Designing a minibinder against a Clostridium transposase family protein

The surface this binder covers is largely hydrophobic: the target's N-terminal tail, a short helix, neighbouring strands and a tryptophan-bearing loop. The target is a transposase family protein from Clostridium, possibly just one domain of it, and the binder is a helical chain of 86 residues.

Target sequence: MPLDFNFIENLIGLQDIKVRSLNVNNGVVEIYAESKTHSAICPKCNKTTYKVHDHREQSYEHLPIWNKVTIIHLKICRYVCECDLNHPFDETFCFIRKYQPHTIPFEKFVFKLTCKKHYKECG

Starting binder: HREELIESFLNFLRSMFRRVGVSSKDARRVIRPTRRILLGLLAEEEKTLKKKESAHRKIMKPFKKVLPPEEIEKVEAALEMVLSHL

Predicted complex (target, then binder):
Amino acid sequence: MPLDFNFIENLIGLQDIKVRSLNVNNGVVEIYAESKTHSAICPKCNKTTYKVHDHREQSYEHLPIWNKVTIIHLKICRYVCECDLNHPFDETFCFIRKYQPHTIPFEKFVFKLTCKKHYKECG
Amino acid sequence: HREELIESFLNFLRSMFRRVGVSSKDARRVIRPTRRILLGLLAEEEKTLKKKESAHRKIMKPFKKVLPPEEIEKVEAALEMVLSHL
Repeated sequence: MPLDFNFIENLIGLQDIKVRSLNVNNGVVEIYAESKTHSAICPKCNKTTYKVHDHREQSYEHLPIWNKVTIIHLKICRYVCECDLNHPFDETFCFIRKYQPHTIPFEKFVFKLTCKKHYKECG
Repeated sequence: HREELIESFLNFLRSMFRRVGVSSKDARRVIRPTRRILLGLLAEEEKTLKKKESAHRKIMKPFKKVLPPEEIEKVEAALEMVLSHL
């Protein structure tokens, strides 16, 4: 019986994801997520492909929940296009930067906190 | 709407009770007070941290009798997410 994570998908502020599971480990919230679309646009021919080559998991710190650290474990697929079956490519997500340990909303949140603190100290 | 957020959270709770095998009767005995408390908090002019902590405590208490510890932790995190957005 699958859990209904619709409220998390709506609140977490991450576009086009499906939440597969929620775990809490030593006070850290761990959210396992993947793409809702199950497709990618080929960078060479700009056509949509549904053919998955492989996948991996990458982890990102996201905005905290209450006072708990929140980690997104994101399933990232590589796709292949019929135009070039020998060069698979990564799907992209608008809320992360490849090889960065934090989600973009987390980075923006930290930047805003830094600006507020600096403003208060200067004023 | 914040009311839609509350109903979506309640759907998560219903799905949890189905997965664990909690009876419909026992599920309603937890869900109805939970909805009442969250809607009451939503209606408050001022939603202080103290009021959110009181709601958290009252809502979580009956789950200890119906869910195993690991599922209680998931419910707690989910509730904290909802309360953070109220």

All structures and binding outcomes here are computed, and none has been tested by experiment. Each variant mutates the binder and is compared with the incumbent, the best design so far.

Binder Glu73 rests on target Val24, and Glu76 grazes target Lys68. Would Glu73Tyr + Glu76Leu be preferred over the starting design? Prediction: No, the start binds far better. The variant has no reliable pose. Losing two acidic side chains near a lysine may matter, but their effects cannot be separated.

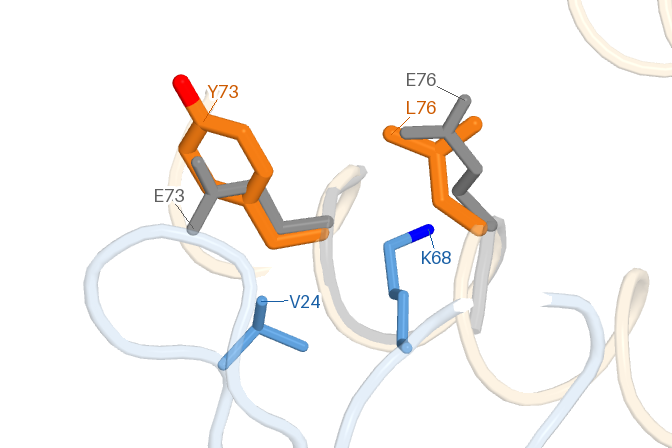
Glu73Tyr + Glu76Leu laid onto the earlier pose near target Val24 and Lys68, with old side chains gray, new ones orange and target residues blue. Each close-up shows one of several predicted models, with close polar atoms joined by dashes; the text follows the consensus of the predictions, so the two can differ.

Binder Leu5 packs against target Leu11, while Ser84 brushes target Trp66. Does Leu5Ile + Ser84Phe make a better or a worse binder? Prediction: A much worse one. No dependable complex emerges. Isoleucine branches close to the helix backbone and phenylalanine needs much more room than serine, so either could disturb the fit.

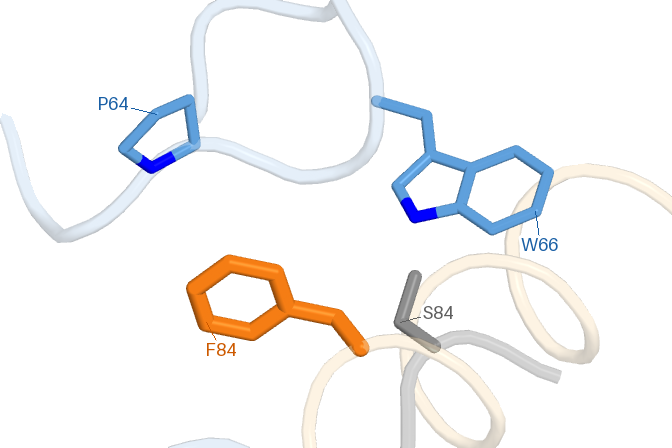
Ser84Phe beside target Pro64 and Trp66.

Binder Glu80 lies against target Trp66 and forms a salt bridge with Lys68; binder Met81 contacts target Ile8 and Ile65. What happens with Glu80His + Met81Ser? Prediction: Binding gets far weaker. The pose becomes uncertain, plausibly because a charge pair and a hydrophobic anchor are removed together.

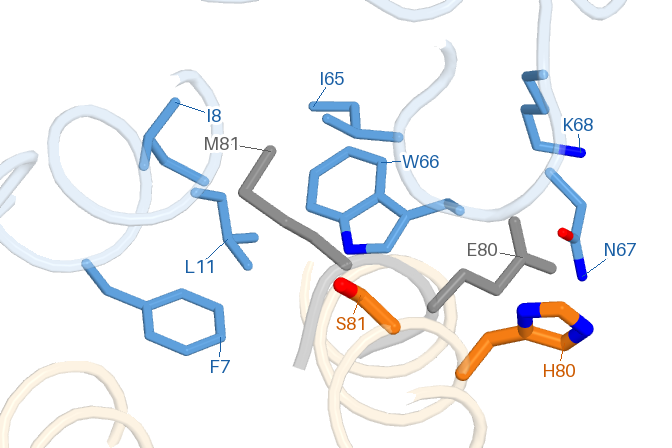
Glu80His + Met81Ser among target Ile8, Ile65, Trp66 and Lys68.

Binder Pro33 has no lasting target contact, and Lys74 leans on target Leu22. Would Pro33Arg + Lys74Met be preferred? Prediction: No; neither design binds better. Arg33 stays off the interface, while Met74 reaches target Leu3, Phe5 and Leu22. Binder Met81 also gains Leu22, but binder Leu49 and Glu73 lose their contacts, perhaps cancelling the gains. The start remains the incumbent.

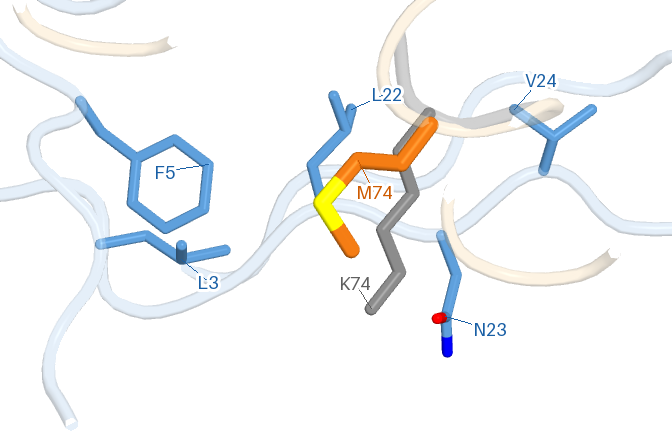
Lys74Met near target Leu3, Phe5 and Leu22.

Binder Arg19 covers target Met1 and Leu3, and Glu76 only skims target Lys68. Is the binder better or worse with Arg19Ala + Glu76Asp? Prediction: Far worse. It finds no convincing placement. Alanine probably cannot cover the target's tail as arginine's long chain does, and aspartate is less favorable in a helix than glutamate.

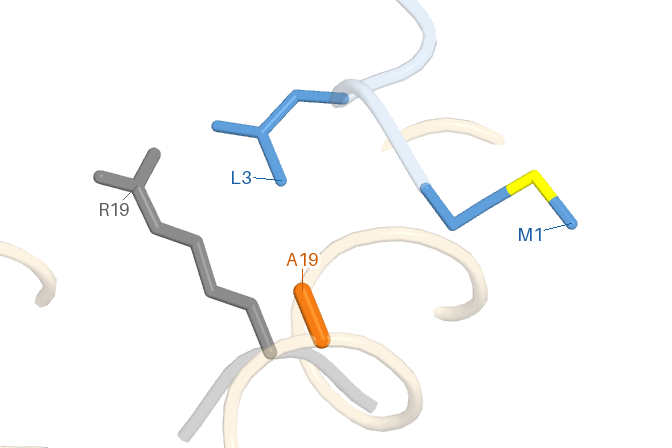
Arg19Ala beside target Met1 and Leu3.

Binder Ser54 makes no regular contact with the target, and Ser84 just reaches target Trp66. What happens if we go with Ser54Ala + Ser84Gln? Prediction: Binding improves, and this variant becomes the incumbent. Gln84 hydrogen-bonds to the backbone of target Pro64 and packs against Ile65, so its longer polar side chain seems to suit the loop. Ala54 stays away from the target but may stabilize its own helix, so the credit belongs to the pair.

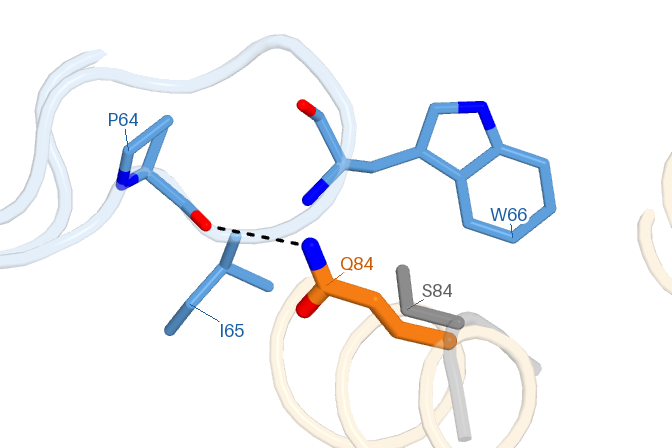
Ser84Gln at target Pro64, Ile65 and Trp66.

Binder Glu80 still pairs with target Lys68, and Met81 now touches target Phe7, Ile8, Leu11 and Ile65. Would Glu80Ile + Met81Phe be preferred? Prediction: No, the incumbent binds better. Ile80 packs against the loop without a salt bridge. Phe81 reaches further, to target Ile12, Leu22, Val29 and Ile31, but binder Ser8 and Ser15 lose their hydrogen bonds to the target backbone. Extra hydrophobic contact apparently fails to repay the polar losses.

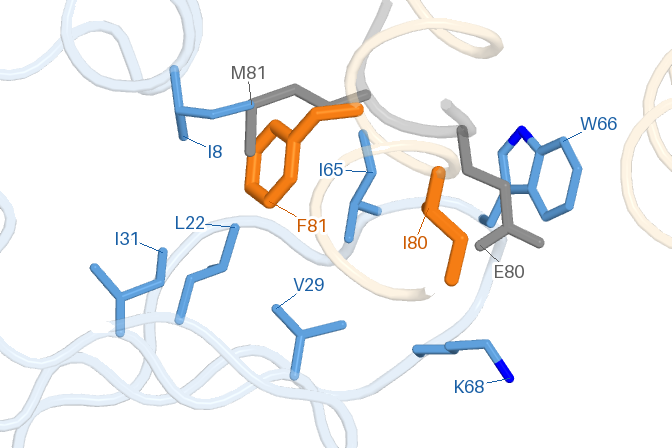
Glu80Ile + Met81Phe among target Ile8, Leu22, Val29, Ile31, Ile65 and Lys68.

Binder Phe9 sits against target Phe7, and Leu83 against target Trp66. Does Phe9Leu + Leu83Lys help or hurt? Prediction: It hurts binding greatly. No trustworthy pose is found. The target's two aromatic rings may be poorly served by a smaller partner for one and a charged partner for the other.

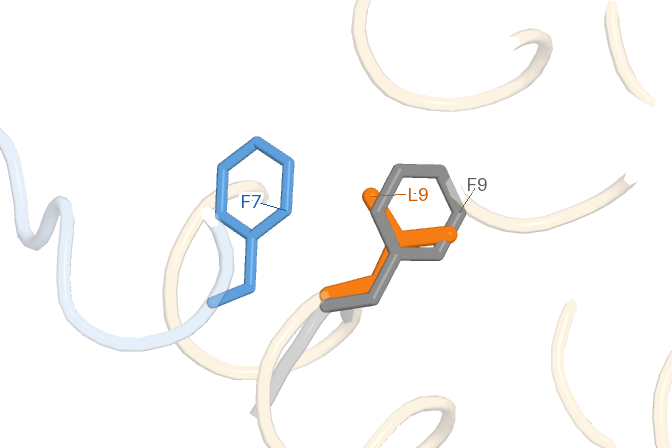
Phe9Leu next to target Phe7.

Binder Leu5 meets target Leu11, and Glu80 meets target Trp66 and Lys68. What does Leu5Val + Glu80Val do to binding? Prediction: It gets much weaker. Val5 keeps Leu11, but Val80 touches only target Ile65, and binder Ser8 and Ser15 lose their hydrogen bonds. The missing salt bridge and valine's poor fit to helices are both plausible causes.

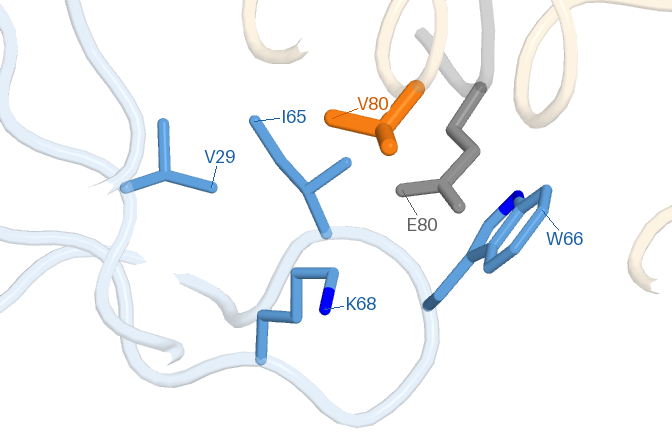
Glu80Val near target Ile65, Trp66 and Lys68.

Beside Leu5 and its contact with target Leu11, binder Ser8 packs on target Phe7 and hydrogen-bonds to its backbone. Would Leu5Tyr + Ser8Arg be preferred? Prediction: No, the incumbent binds better. Tyr5 adds target Asn10, and Arg8 bonds to target Asn6 instead of the Phe7 backbone. Binder Ser15 lets go of target Leu3 and Asp4, suggesting that the bulkier pair shifts the first helix.

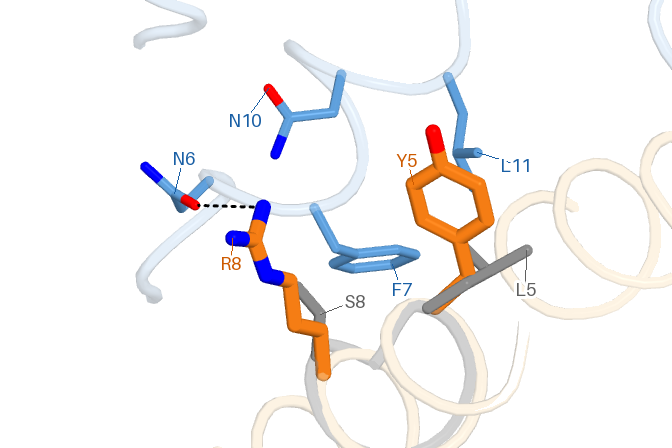
Leu5Tyr + Ser8Arg by target Asn6, Phe7, Asn10 and Leu11.

Binder Met16 and Arg19 both touch target Leu3, with Arg19 also reaching Met1. Does Met16Phe + Arg19Lys give a better or a worse binder? Prediction: Neither; it stays comparable, and the incumbent is kept. Both new residues hold Leu3, although Lys19 misses Met1 and binder Ser15 loses its hydrogen bond. The tail seems to tolerate other side chains with a substantial nonpolar portion.

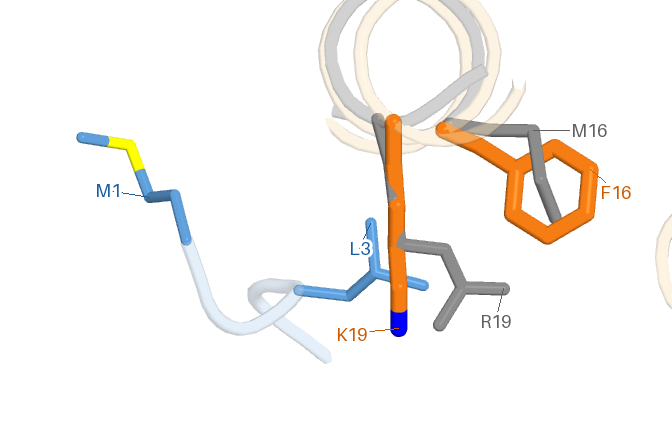
Met16Phe + Arg19Lys beside target Met1 and Leu3.

Binder Leu5 lies on target Leu11, and Glu76 hardly meets target Lys68. What happens with Leu5Ala + Glu76Pro? Prediction: Binding gets weaker. Ala5 still touches Leu11, Pro76 makes no stable contact, and binder Glu73 loses target Val24. Proline may distort the fourth helix, while alanine offers less surface for packing.

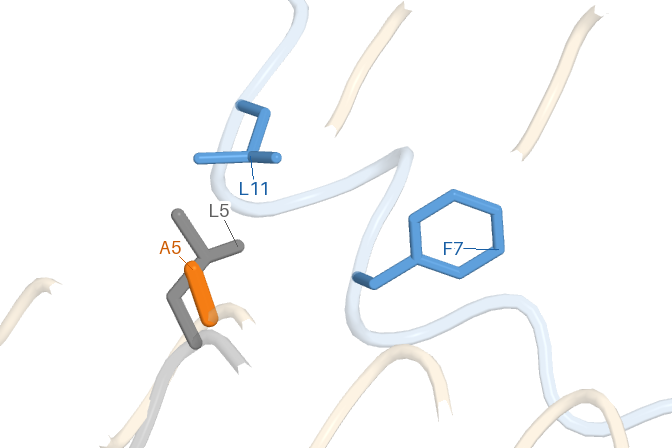
Leu5Ala near target Phe7 and Leu11.

Binder Met16 contacts target Leu3, and Leu49, in the third helix, contacts target Trp66. Would Met16Glu + Leu49Ala be preferred? Prediction: No, the incumbent binds far better. The variant cannot be placed with confidence. A charge beside Leu3 and less cover for Trp66 could weaken two separate hydrophobic contacts at once.

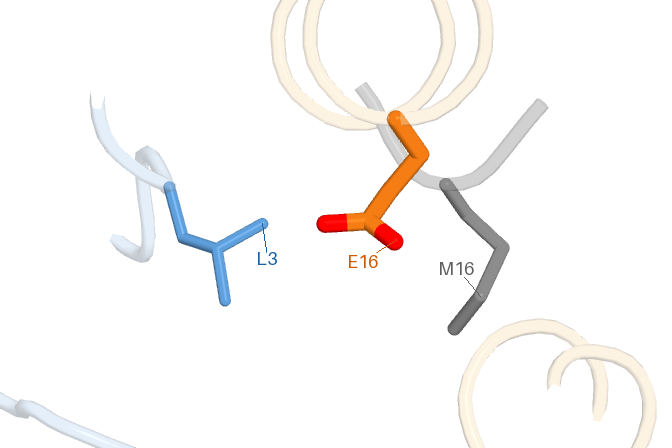
Met16Glu next to target Leu3.

Binder Met16 rests on target Leu3, and Lys74 on target Leu22. Is Met16Phe + Lys74Ile better or worse? Prediction: A better binder, and the new incumbent. Phe16 and Ile74 keep the same partners, although binder Ser15 loses target Asp4. Nonpolar side chains plausibly suit these leucines. Yet Phe16 and Met74 each appeared earlier in a variant that merely tied, so neither mutation can claim the gain alone.

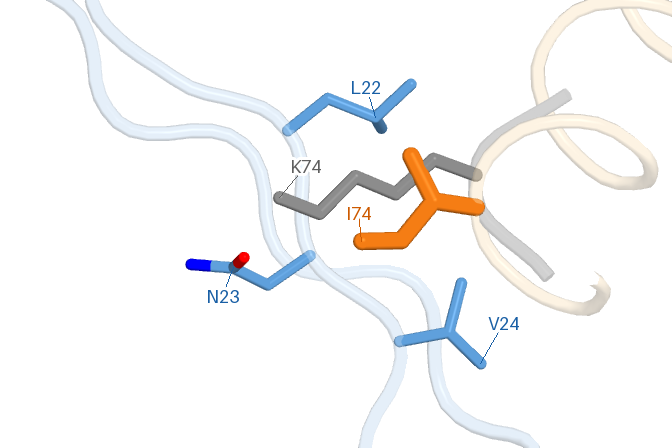
Lys74Ile by target Leu22, Asn23 and Val24.

Binder Met81 touches target Ile8, Leu11 and Ile65. Binder Gln84 packs along the loop and now hydrogen-bonds to the backbones of target Pro64 and Trp66. What follows from Met81Ile + Gln84Phe? Prediction: Binding gets far weaker. No pose is reliable. Phenylalanine cannot make those side-chain hydrogen bonds, and isoleucine may lack methionine's flexible reach.

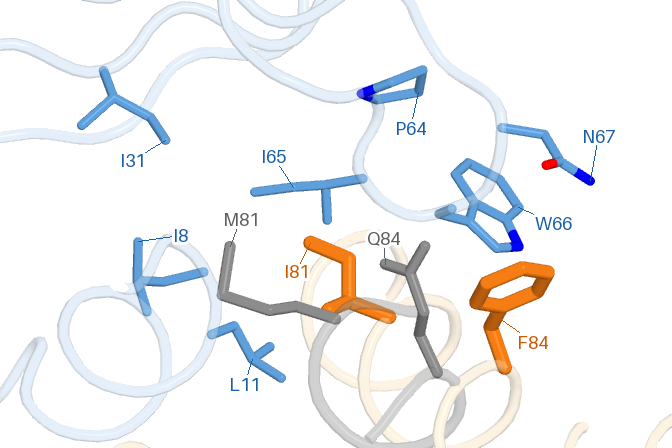
Met81Ile + Gln84Phe among target Ile8, Leu11, Pro64, Ile65 and Trp66.

Binder Phe9 packs against target Phe7, while Ala77 lightly touches target Val24, Val29 and Ile65. Would Phe9Tyr + Ala77Leu be preferred? Prediction: No, the incumbent wins by a wide margin. Tyr9 keeps Phe7, and Leu77 presses on Val29 and Ile65. However, binder Ser8 loses its hydrogen bond, and binder Phe12 and Leu49 lose target Phe5 and Trp66, respectively. The added bulk may unseat the binder.

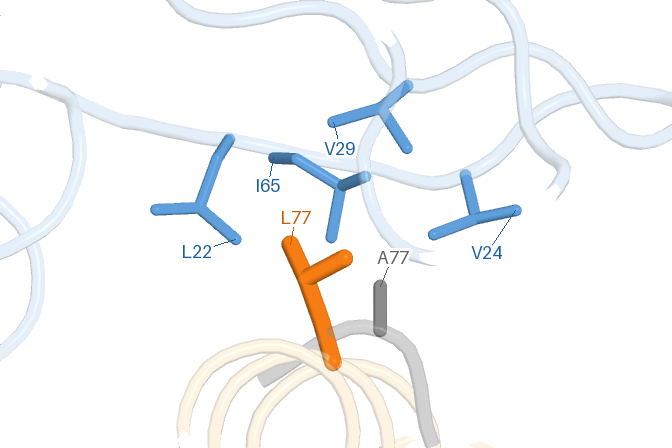
Ala77Leu among target Leu22, Val24, Val29 and Ile65.

Binder Phe12 spans target Leu3, Phe5 and Phe7, and Gln84 bonds to the target loop's backbone. Does Phe12Leu + Gln84Lys make a better or a worse binder? Prediction: A far worse one. The complex is no longer well defined. Leucine probably covers less of the aromatic patch, and lysine cannot both donate and accept hydrogen bonds as glutamine does.

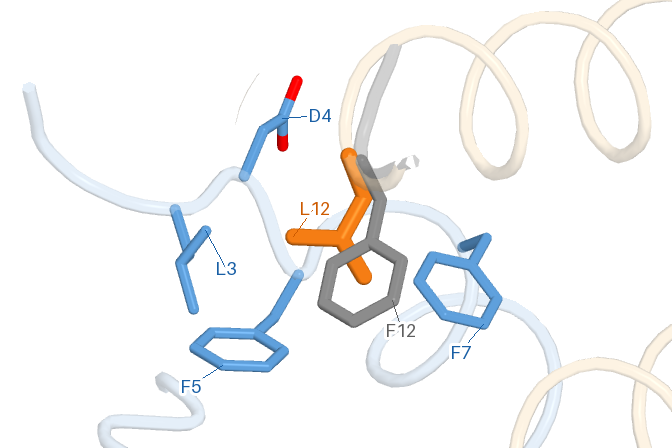
Phe12Leu laid onto the earlier pose near target Leu3, Phe5 and Phe7.

Binder Leu5 contacts target Leu11, and Glu80 contacts target Trp66 and Lys68. What happens if we go with Leu5Phe + Glu80Asp? Prediction: Binding gets much weaker. Both positions keep their partners, salt bridge included, though binder Gln84 loses its hydrogen bond to target Trp66. The contacts hardly explain so large a drop, and keeping the charge is evidently no guarantee.

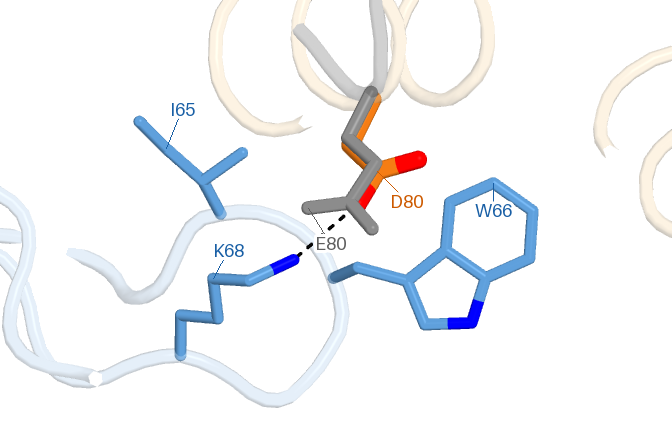
Glu80Asp near target Ile65, Trp66 and Lys68.

Binder Glu73 touches target Val24, and Ala78 touches target Phe7. Would Glu73Met + Ala78Tyr be preferred? Prediction: No, the incumbent binds far better. The variant settles into no credible pose. Tyrosine may be too large for the space beside Phe7, though the loss of Glu73 could also contribute.

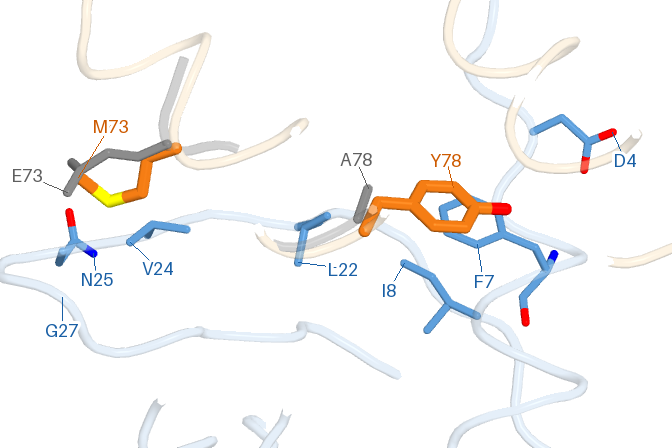
Glu73Met + Ala78Tyr laid onto the earlier pose near target Phe7 and Val24.

The best design overall carries Met16Phe + Ser54Ala + Lys74Ile + Ser84Gln. It has a confidently modelled interface and is predicted to bind far better than the start.

Final binder: HREELIESFLNFLRSFFRRVGVSSKDARRVIRPTRRILLGLLAEEEKTLKKKEAAHRKIMKPFKKVLPPEEIEIVEAALEMVLQHL

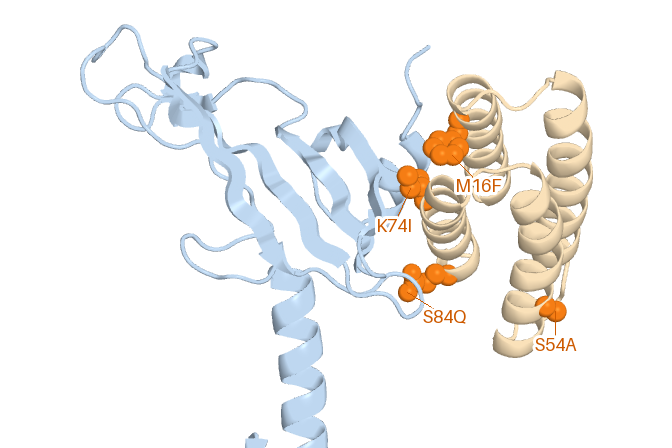
The final complex, with the target pale blue, the binder pale orange and side chains that differ from the start as orange spheres.

So what does this target want? Since mutations came in pairs, each positional preference is an inference. On the binder's first helix, the predictions favor Leu5 against target Leu11, a small Ser8 bonding to the backbone of target Phe7, and phenylalanines at 9, 12 and 16 over target Leu3, Phe5 and Phe7. A long arginine or lysine at 19 completes the cover of the tail.

On the fourth helix, they favor Ile74 against target Leu22, small alanines at 77 and 78, and flexible Met81 among target Ile8, Leu11 and Ile65. Binder Leu49 and Leu83 give target Trp66 hydrophobic company, while Glu80 pairs with target Lys68 and Gln84 hydrogen-bonds to the loop's backbone.

The predictions disfavor charges in place of those hydrophobic residues, bulk at 8, 77 or 78, and proline within the fourth helix. Every variant that replaces Leu5, Glu73, Glu76, Glu80 or Met81 is also predicted to bind worse. Above all, they favor hydrophobic packing that preserves the polar contacts at the loop, since touching more of this target does not in itself improve the computed binding.